# Antibody Fv variants against a nucleotidyltransferase

An aspartate on one of the nucleotidyltransferase's helices marked the site, where it hydrogen-bonded to the backbone of the antibody's CDR-H3 loop. Charged and hydrophobic side chains lay mingled around it.

Target sequence: MSRTDRHRLGDILAAVEAIDQAEAVAHRHSDDGELPEVVLAAIQFHVFTIGEAVKALSAGVKDRQPGVPWSDIARMRDLIGHHYYKLDAAIVRATLGAPLDQLRTACEALLADDADQSPGTV

Starting Fv: VH: QVQLQQSGPRLVRPSQTLSLTCAISGDTITKAGAAWSWIRQSPSRGLEWLGRTMYIERWRDDYAVSVKSRITVNPDTSRNQFTLQLNSVTPEDTALYYCARAQGEILPFTTAFDYWGQGTLVTVSS VL: QSALTQPASVSGSPGQSITISCTGTSSDEDDLDELSWYQQHPDKAPKVLLYEVKKRPSGVSSRFSGSKSGNTASLTISGLQAEDQADYHCSSYADPIIVVFGGGTKLTVL

The predicted pose of the binder on its target:
Amino acid sequence: MSRTDRHRLGDILAAVEAIDQAEAVAHRHSDDGELPEVVLAAIQFHVFTIGEAVKALSAGVKDRQPGVPWSDIARMRDLIGHHYYKLDAAIVRATLGAPLDQLRTACEALLADDADQSPGTV
Amino acid sequence: QVQLQQSGPRLVRPSQTLSLTCAISGDTITKAGAAWSWIRQSPSRGLEWLGRTMYIERWRDDYAVSVKSRITVNPDTSRNQFTLQLNSVTPEDTALYYCARAQGEILPFTTAFDYWGQGTLVTVSS
Amino acid sequence: QSALTQPASVSGSPGQSITISCTGTSSDEDDLDELSWYQQHPDKAPKVLLYEVKKRPSGVSSRFSGSKSGNTASLTISGLQAEDQADYHCSSYADPIIVVFGGGTKLTVL
Repeated sequence: MSRTDRHRLGDILAAVEAIDQAEAVAHRHSDDGELPEVVLAAIQFHVFTIGEAVKALSAGVKDRQPGVPWSDIARMRDLIGHHYYKLDAAIVRATLGAPLDQLRTACEALLADDADQSPGTV
Repeated sequence: QVQLQQSGPRLVRPSQTLSLTCAISGDTITKAGAAWSWIRQSPSRGLEWLGRTMYIERWRDDYAVSVKSRITVNPDTSRNQFTLQLNSVTPEDTALYYCARAQGEILPFTTAFDYWGQGTLVTVSS
Repeated sequence: QSALTQPASVSGSPGQSITISCTGTSSDEDDLDELSWYQQHPDKAPKVLLYEVKKRPSGVSSRFSGSKSGNTASLTISGLQAEDQADYHCSSYADPIIVVFGGGTKLTVL
């Protein structure tokens, strides 16, 4: 895969980690199930960043992980960027569960496969 | 196999409410990533998307600007069906009405409608 | 708001390739990433042929292909057959969540 695709996979994983950190903050400071507005805004920013990176990944890279809902993830960037559909905690949660876990696993697998393509030490 | 079966009256008087039902088999109305839409077709306007309902922790509705003041799409989870209500109809609402499903992996934000009802020709006339 | 413009009619002979265009406004380029194509035979509901510009659902012939350039999407039908005679519609978003259809194109197979 290209150097640009590798960087985008790294950016996705960093954004996923930032979402996990934001969720951890919310759990320490809320017992009513509603995300604080500051945490929701942080998560929305990282979901937008993930969507931009996914949209820019080459089709060949995405085809190697067909179980990932690439189109839905990219569509969230469009919804956030246009400010048309009001996001709330429920829509954010829909993107954070299985889709986010699938995305993390797939990006890690793609980077591991690329590392295995390293030249032999002979 | 998913099937959408429509029912409802074919003649409605002006100023009354048009009501149609779409019964779903082979799928559940709360399926993740599904939206349930009403689309109509007339010779003068072609295909016209009217609106949808979808379940994401709660029911959410989106309607076309042209009908937003008059339309309601109602889910009925117990009967696995959804209805169109279009209030204050005029002869310009005469059309062939379809229900349709849009299916994404997680969220139903797609313009691909993969299953359609058989169509109901509704005439608005005195 | 955006609108989708299609030619009213196109025609071709069996075995030929034909192309049907669907043009949005210049502000609609991102909305066309979600463009779908439909085939509709007389007295039948529309059937999705393509989604996301060029993706084909299972069961749709590879004779149907899609592309996009700028604010114009194209449906190409290769190896034209008599049963391809139908109406063809495009659909896209007008805004992030509002679906619109083009006016439709009647294809005549000569």

Nothing here was measured: the structures were predicted, and each effect on binding reflects a model's assessment of the interface. HC and LC mark heavy- and light-chain residues, numbered sequentially along each chain, and unprefixed residues belong to the target. Each mutant was made from, and compared with, the best design up to that point, called the working design.

## HC T110->S

HC T110, in CDR-H3, had no stable contact with the target. All told, the serine mutant was predicted to bind more strongly, and it became the working design. The serine only grazed S71 and D72, but HC I56 gained contact with A90, HC I106 with T95 and LC D30 with K55. Removing a methyl group may have let the loops settle closer.

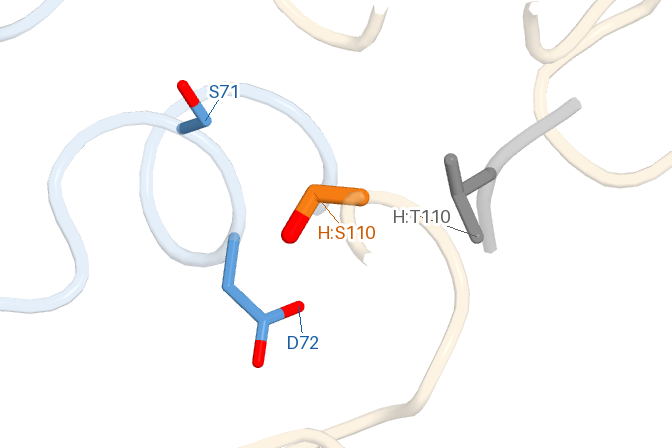
HC T110->S is shown near S71 and D72, with the old side chain gray, the new one orange and target residues blue. Here and below, any dashes link polar atoms that lie close in one sampled model; the text counts only contacts that most of the models share.

## HC E57->G/LC E34->D

HC E57, in CDR-H2, rested on A90 and formed a salt bridge with R93, while LC E34, in CDR-L1, paired with R75. Given these swaps, the model expected greatly diminished binding. It could not place the antibody reliably. Glycine cannot form a salt bridge and aspartate has less reach than glutamate, so either swap could have contributed.

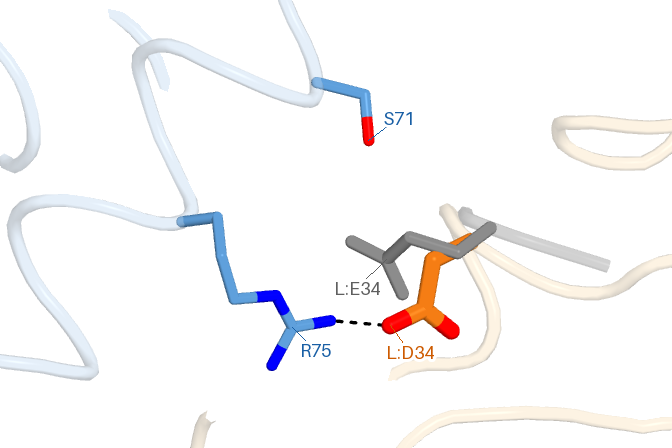
LC E34->D is shown with S71 and R75.

## HC M54->Y/LC D33->Y

In the working design, HC M54 in CDR-H2 made no lasting contact, and LC D33 in CDR-L1 only brushed S71. The takeaway was that predicted binding improved, and both swaps were kept. HC Y54 lightly touched Y85. LC Y33 lay against K55, S71, A74 and R75 and hydrogen-bonded to R75 and D78. That broad footprint may have helped, although neither tyrosine was tested alone.

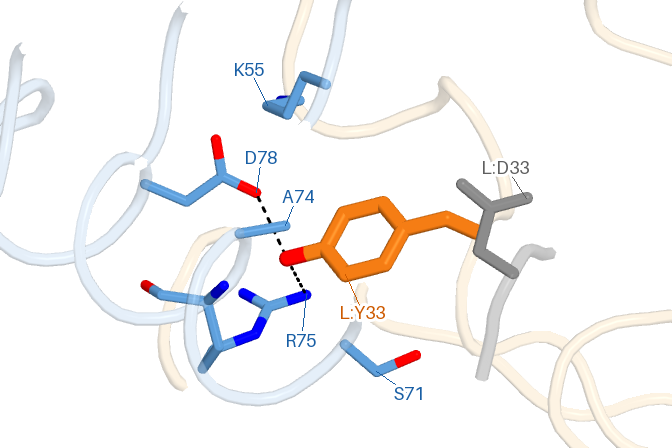
LC D33->Y is shown with K55, S71, A74, R75 and D78.

## HC E57->Y/LC K54->H

HC E57 still met A90 and R93, and LC K54, in CDR-L2, formed a salt bridge with D63. When binding was modelled, the result was a large loss relative to the working design. No trustworthy arrangement of the complex emerged. Removing two charge pairs at once was a plausible cause.

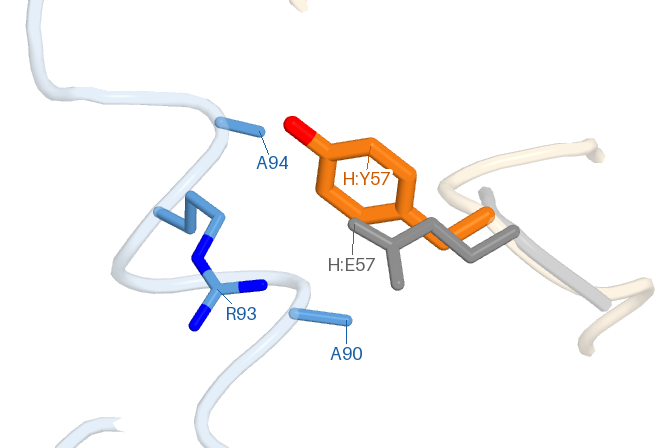
HC E57->Y is shown with A90, R93 and A94.

## LC D31->L/LC Y33->D

Within CDR-L1, LC D31 paired with K55, and LC Y33 spanned K55, S71, A74, R75 and D78. Overall, this mutant was predicted to bind more strongly, and it was carried forward. The antibody shifted, with LC L31 lying against D78 and H82 and the restored LC D33 taking over the K55 salt bridge. HC E105 also gained a hydrogen bond to the S71 backbone. The loop may have benefited from adding a nonpolar contact while keeping an acid for K55.

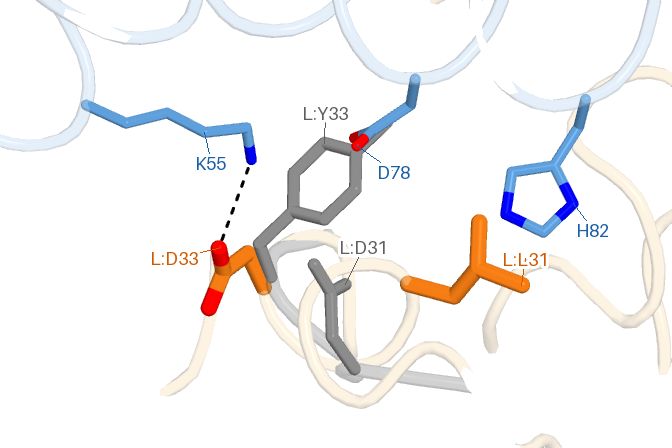
LC Y33->D and LC D31->L are shown with K55, D78 and H82, with the old binder overlaid on the new pose.

## HC E105->Q

HC E105, in CDR-H3, touched P69 and hydrogen-bonded to the backbone of S71 and D72, despite the like charge on D72. With glutamine there, the model expected diminished binding. HC Q105 kept the P69 contact and its own backbone bond to D72 but lost the bonds to the target's backbone. These apparently mattered more than relieving the repulsion, as carboxylates are good acceptors for backbone amides.

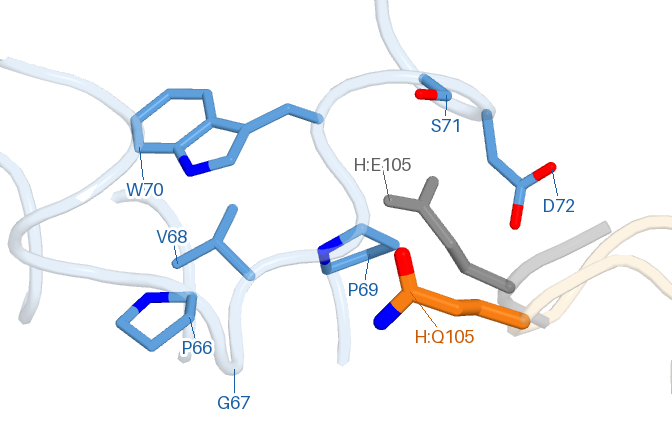
HC E105->Q is shown beside the target stretch from P66 to D72.

## HC R60->Y/HC L107->T

HC R60, in CDR-H2, paired with D88 and touched I91, while HC L107, in CDR-H3, contacted D72, M76 and A94. In short, predicted binding deteriorated. In a shifted complex, HC Y60 hydrogen-bonded to D88, and HC T107 added a bond to D72 but did not reach A94. The new bonds probably failed to repay the loss of a salt bridge and some hydrophobic bulk.

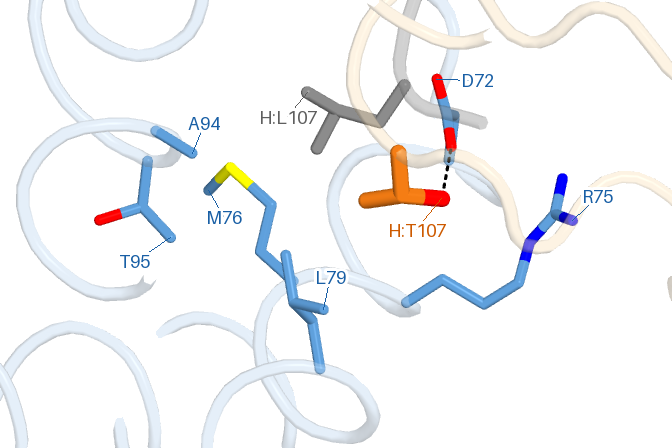
HC L107->T is shown with D72, R75, M76, L79, A94 and T95.

## HC G33->Y

HC G33, in CDR-H1, had no persistent target contact. Modelling the tyrosine mutant gave a large loss in binding against the working design. The tyrosine did not engage the target either, yet HC E105 lost S71 and HC I56 lost A94. The effect was presumably indirect, with the ring crowding neighbouring loops.

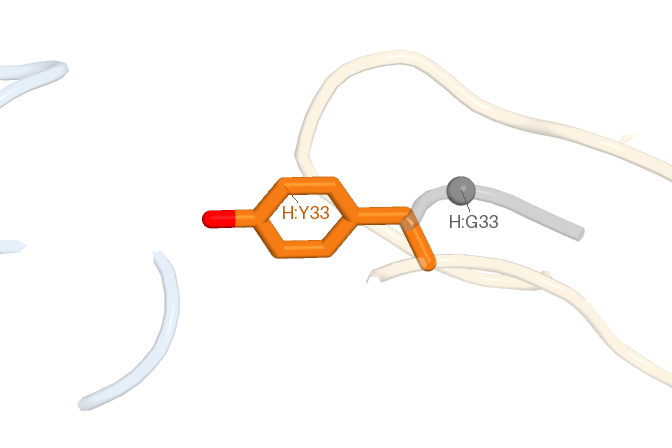
HC G33->Y is shown with no target residue close enough to draw.

## LC E34->D

LC E34 formed a salt bridge with R75 while lying near the acidic D78. All told, the aspartate mutant was predicted to bind about as well, and it was not adopted. The shorter acid kept the same partners, suggesting that R75 accepted either length. This also pointed to HC E57->G as the likelier cause of the earlier loss, though the background had since changed.

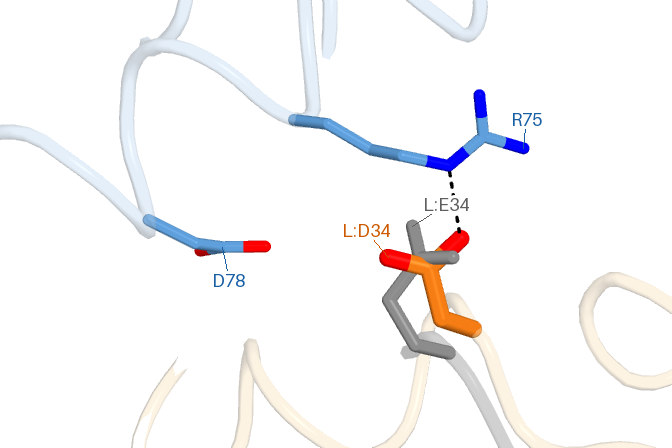
LC E34->D is shown with R75 and D78.

## LC D28->N/LC E52->D

LC D28, in CDR-L1, paired with R77 and hydrogen-bonded to H82, while LC E52, in CDR-L2, bonded to S71 and R75. Given both swaps, the model expected weaker binding. LC N28 lost its hold on the target, whereas LC D52 kept both partners. Either the missing contacts or a strained reach by the shorter acid could have been responsible.

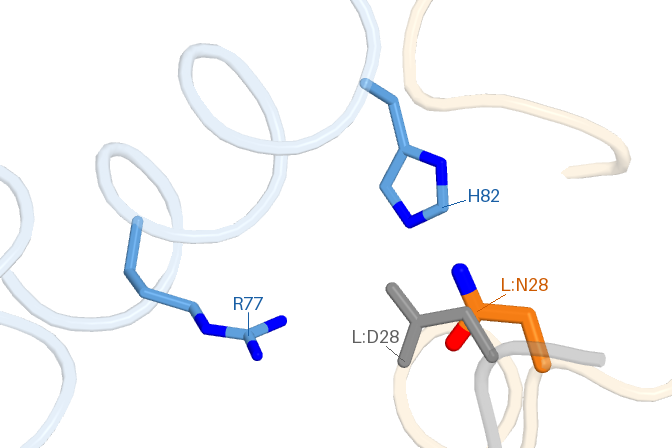
LC D28->N is shown with R77 and H82.

## HC G104->Y/LC D28->I

HC G104, in CDR-H3, skimmed D72, and LC D28 engaged R77 and H82. The upshot was that predicted binding deteriorated sharply. Neither new residue held a contact, and HC E105 lost hydrogen bonds to S71 and D72. Replacing the adjacent glycine may have distorted CDR-H3, but that swap was not isolated.

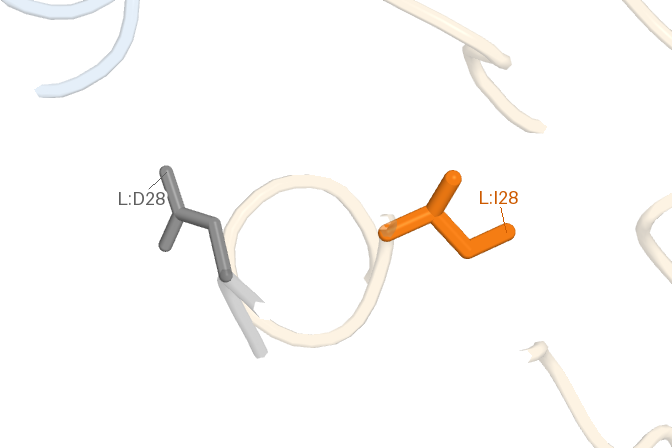
LC D28->I is shown with the old binder overlaid on the new pose and no target residue near enough to draw.

## HC I106->Y

HC I106, in CDR-H3, sat against P69 and P99, with its backbone bonded to D72. Computed binding for the tyrosine mutant fell far below that of the working design. The ring touched both prolines and A98 and hydrogen-bonded to Q102, but the backbone bond disappeared, as did HC E105's bonds to the target's backbone. Accommodating the hydroxyl may have pulled the loop out of register.

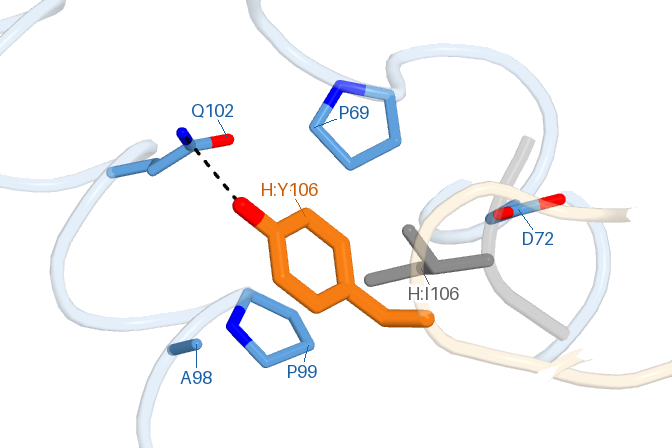
HC I106->Y is shown with P69, D72, A98, P99 and Q102.

## HC F109->V

HC F109, in CDR-H3, covered the hydrophobic M76, L79 and I91. On balance, the valine mutant was predicted to bind far more weakly. The antibody moved, leaving valine against D72, R75 and L79 and separating HC E105 from S71. Valine was probably too short to span the patch.

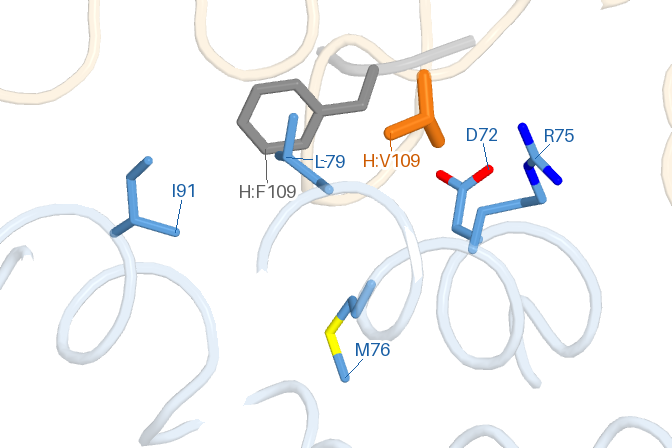
HC F109->V is shown with D72, R75, M76, L79 and I91.

## HC I106->F/LC D28->Y

HC I106 contacted P69, P99 and D72, while LC D28 held R77 and H82 close to the like-charged D78. For this pair, the model expected improved binding, and both swaps entered the working design. HC F106 kept its backbone bond and nestled among P69, D72, I73, A94, T95 and P99. LC Y28 made no stable contact, so the acid's interactions appeared dispensable here. A nonpolar ring filling the pocket was the likelier source of the gain, although relief of repulsion from D78 may have contributed.

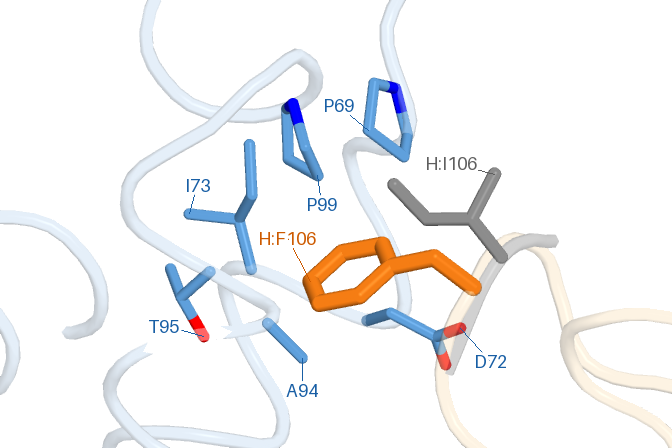
HC I106->F is shown with P69, D72, I73, A94, T95 and P99.

## LC D33->E

LC D33 formed the salt bridge with K55. The takeaway for glutamate was that predicted binding declined. LC E33 kept no regular contact despite its identical charge, suggesting that the extra methylene misplaced the carboxylate.

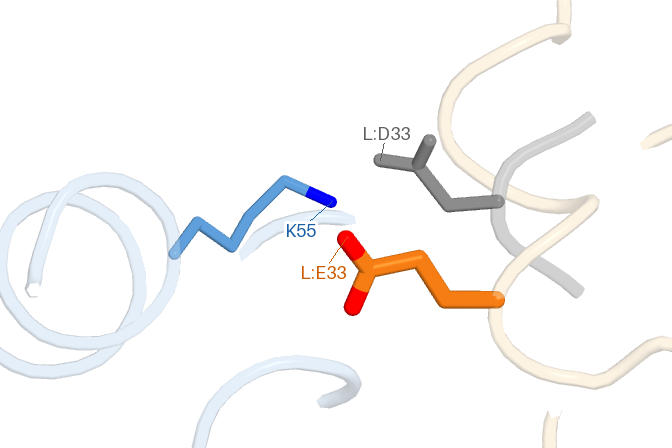
LC D33->E is shown with K55.

## HC F109->I/LC P96->N

HC F109 lay on L79 and I91, and LC P96, in CDR-L3, on L79 and H82. The modelled result was a large loss of binding relative to the working design. Like valine, HC I109 met D72, R75 and L79 but missed I91, and HC E105 again lost its bond to S71. LC N96 retained only H82. Both swaps may have thinned the hydrophobic cover around L79.

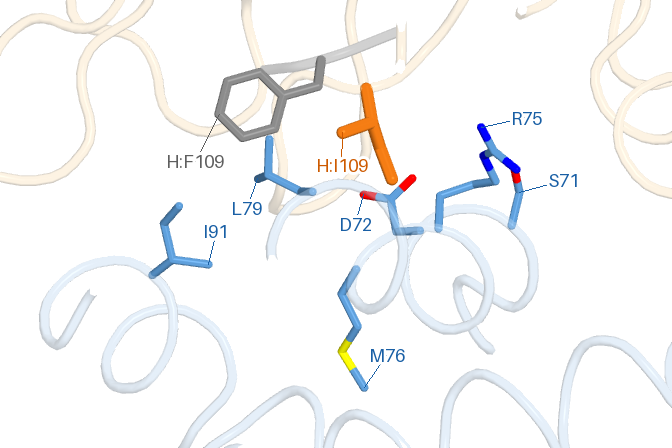
HC F109->I is shown with S71, D72, R75, M76, L79 and I91.

## The final design and the target's preferences

The best design carried HC M54->Y/HC I106->F/HC T110->S/LC D28->Y/LC D31->L. It was predicted to bind far better than the starting Fv, through a confidently modelled interface.

Final Fv: VH: QVQLQQSGPRLVRPSQTLSLTCAISGDTITKAGAAWSWIRQSPSRGLEWLGRTYYIERWRDDYAVSVKSRITVNPDTSRNQFTLQLNSVTPEDTALYYCARAQGEFLPFSTAFDYWGQGTLVTVSS VL: QSALTQPASVSGSPGQSITISCTGTSSYEDLLDELSWYQQHPDKAPKVLLYEVKKRPSGVSSRFSGSKSGNTASLTISGLQAEDQADYHCSSYADPIIVVFGGGTKLTVL

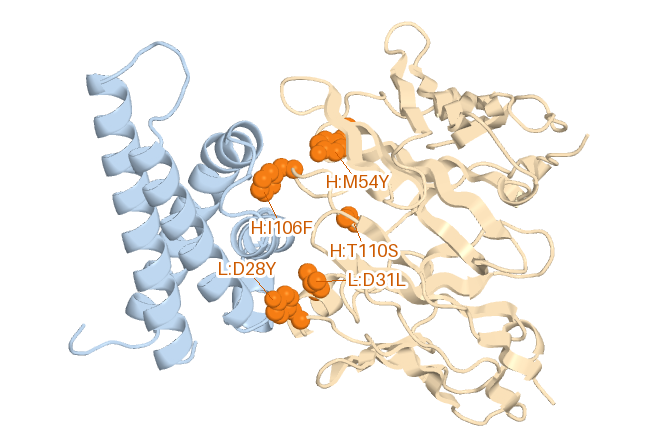
The whole final complex is shown with the target pale blue, the binder pale orange and the side chains that differ from the start as orange spheres.

The predictions favored an interface centred on CDR-H3, with its backbone bonded to D72. They preferred glutamate at HC 105 for the backbone of S71 and D72, phenylalanine at HC 109 over L79 and I91, and serine over threonine at HC 110. The best design also placed phenylalanine at HC 106 between P69 and P99 and leucine at HC 107 on M76, though both preferences rested partly on paired swaps.

Around this core, the favored designs matched charges: HC E57 with R93, HC R60 with D88, either acid at LC 34 with R75, and aspartate rather than glutamate at LC 33 with K55. The predictions argued against tyrosine at HC 33 or HC 106 and smaller branched residues at HC 109, and less directly against replacing HC E57 or HC G104. The most frequent warning sign was the loss of HC E105's hydrogen bond to the S71 backbone.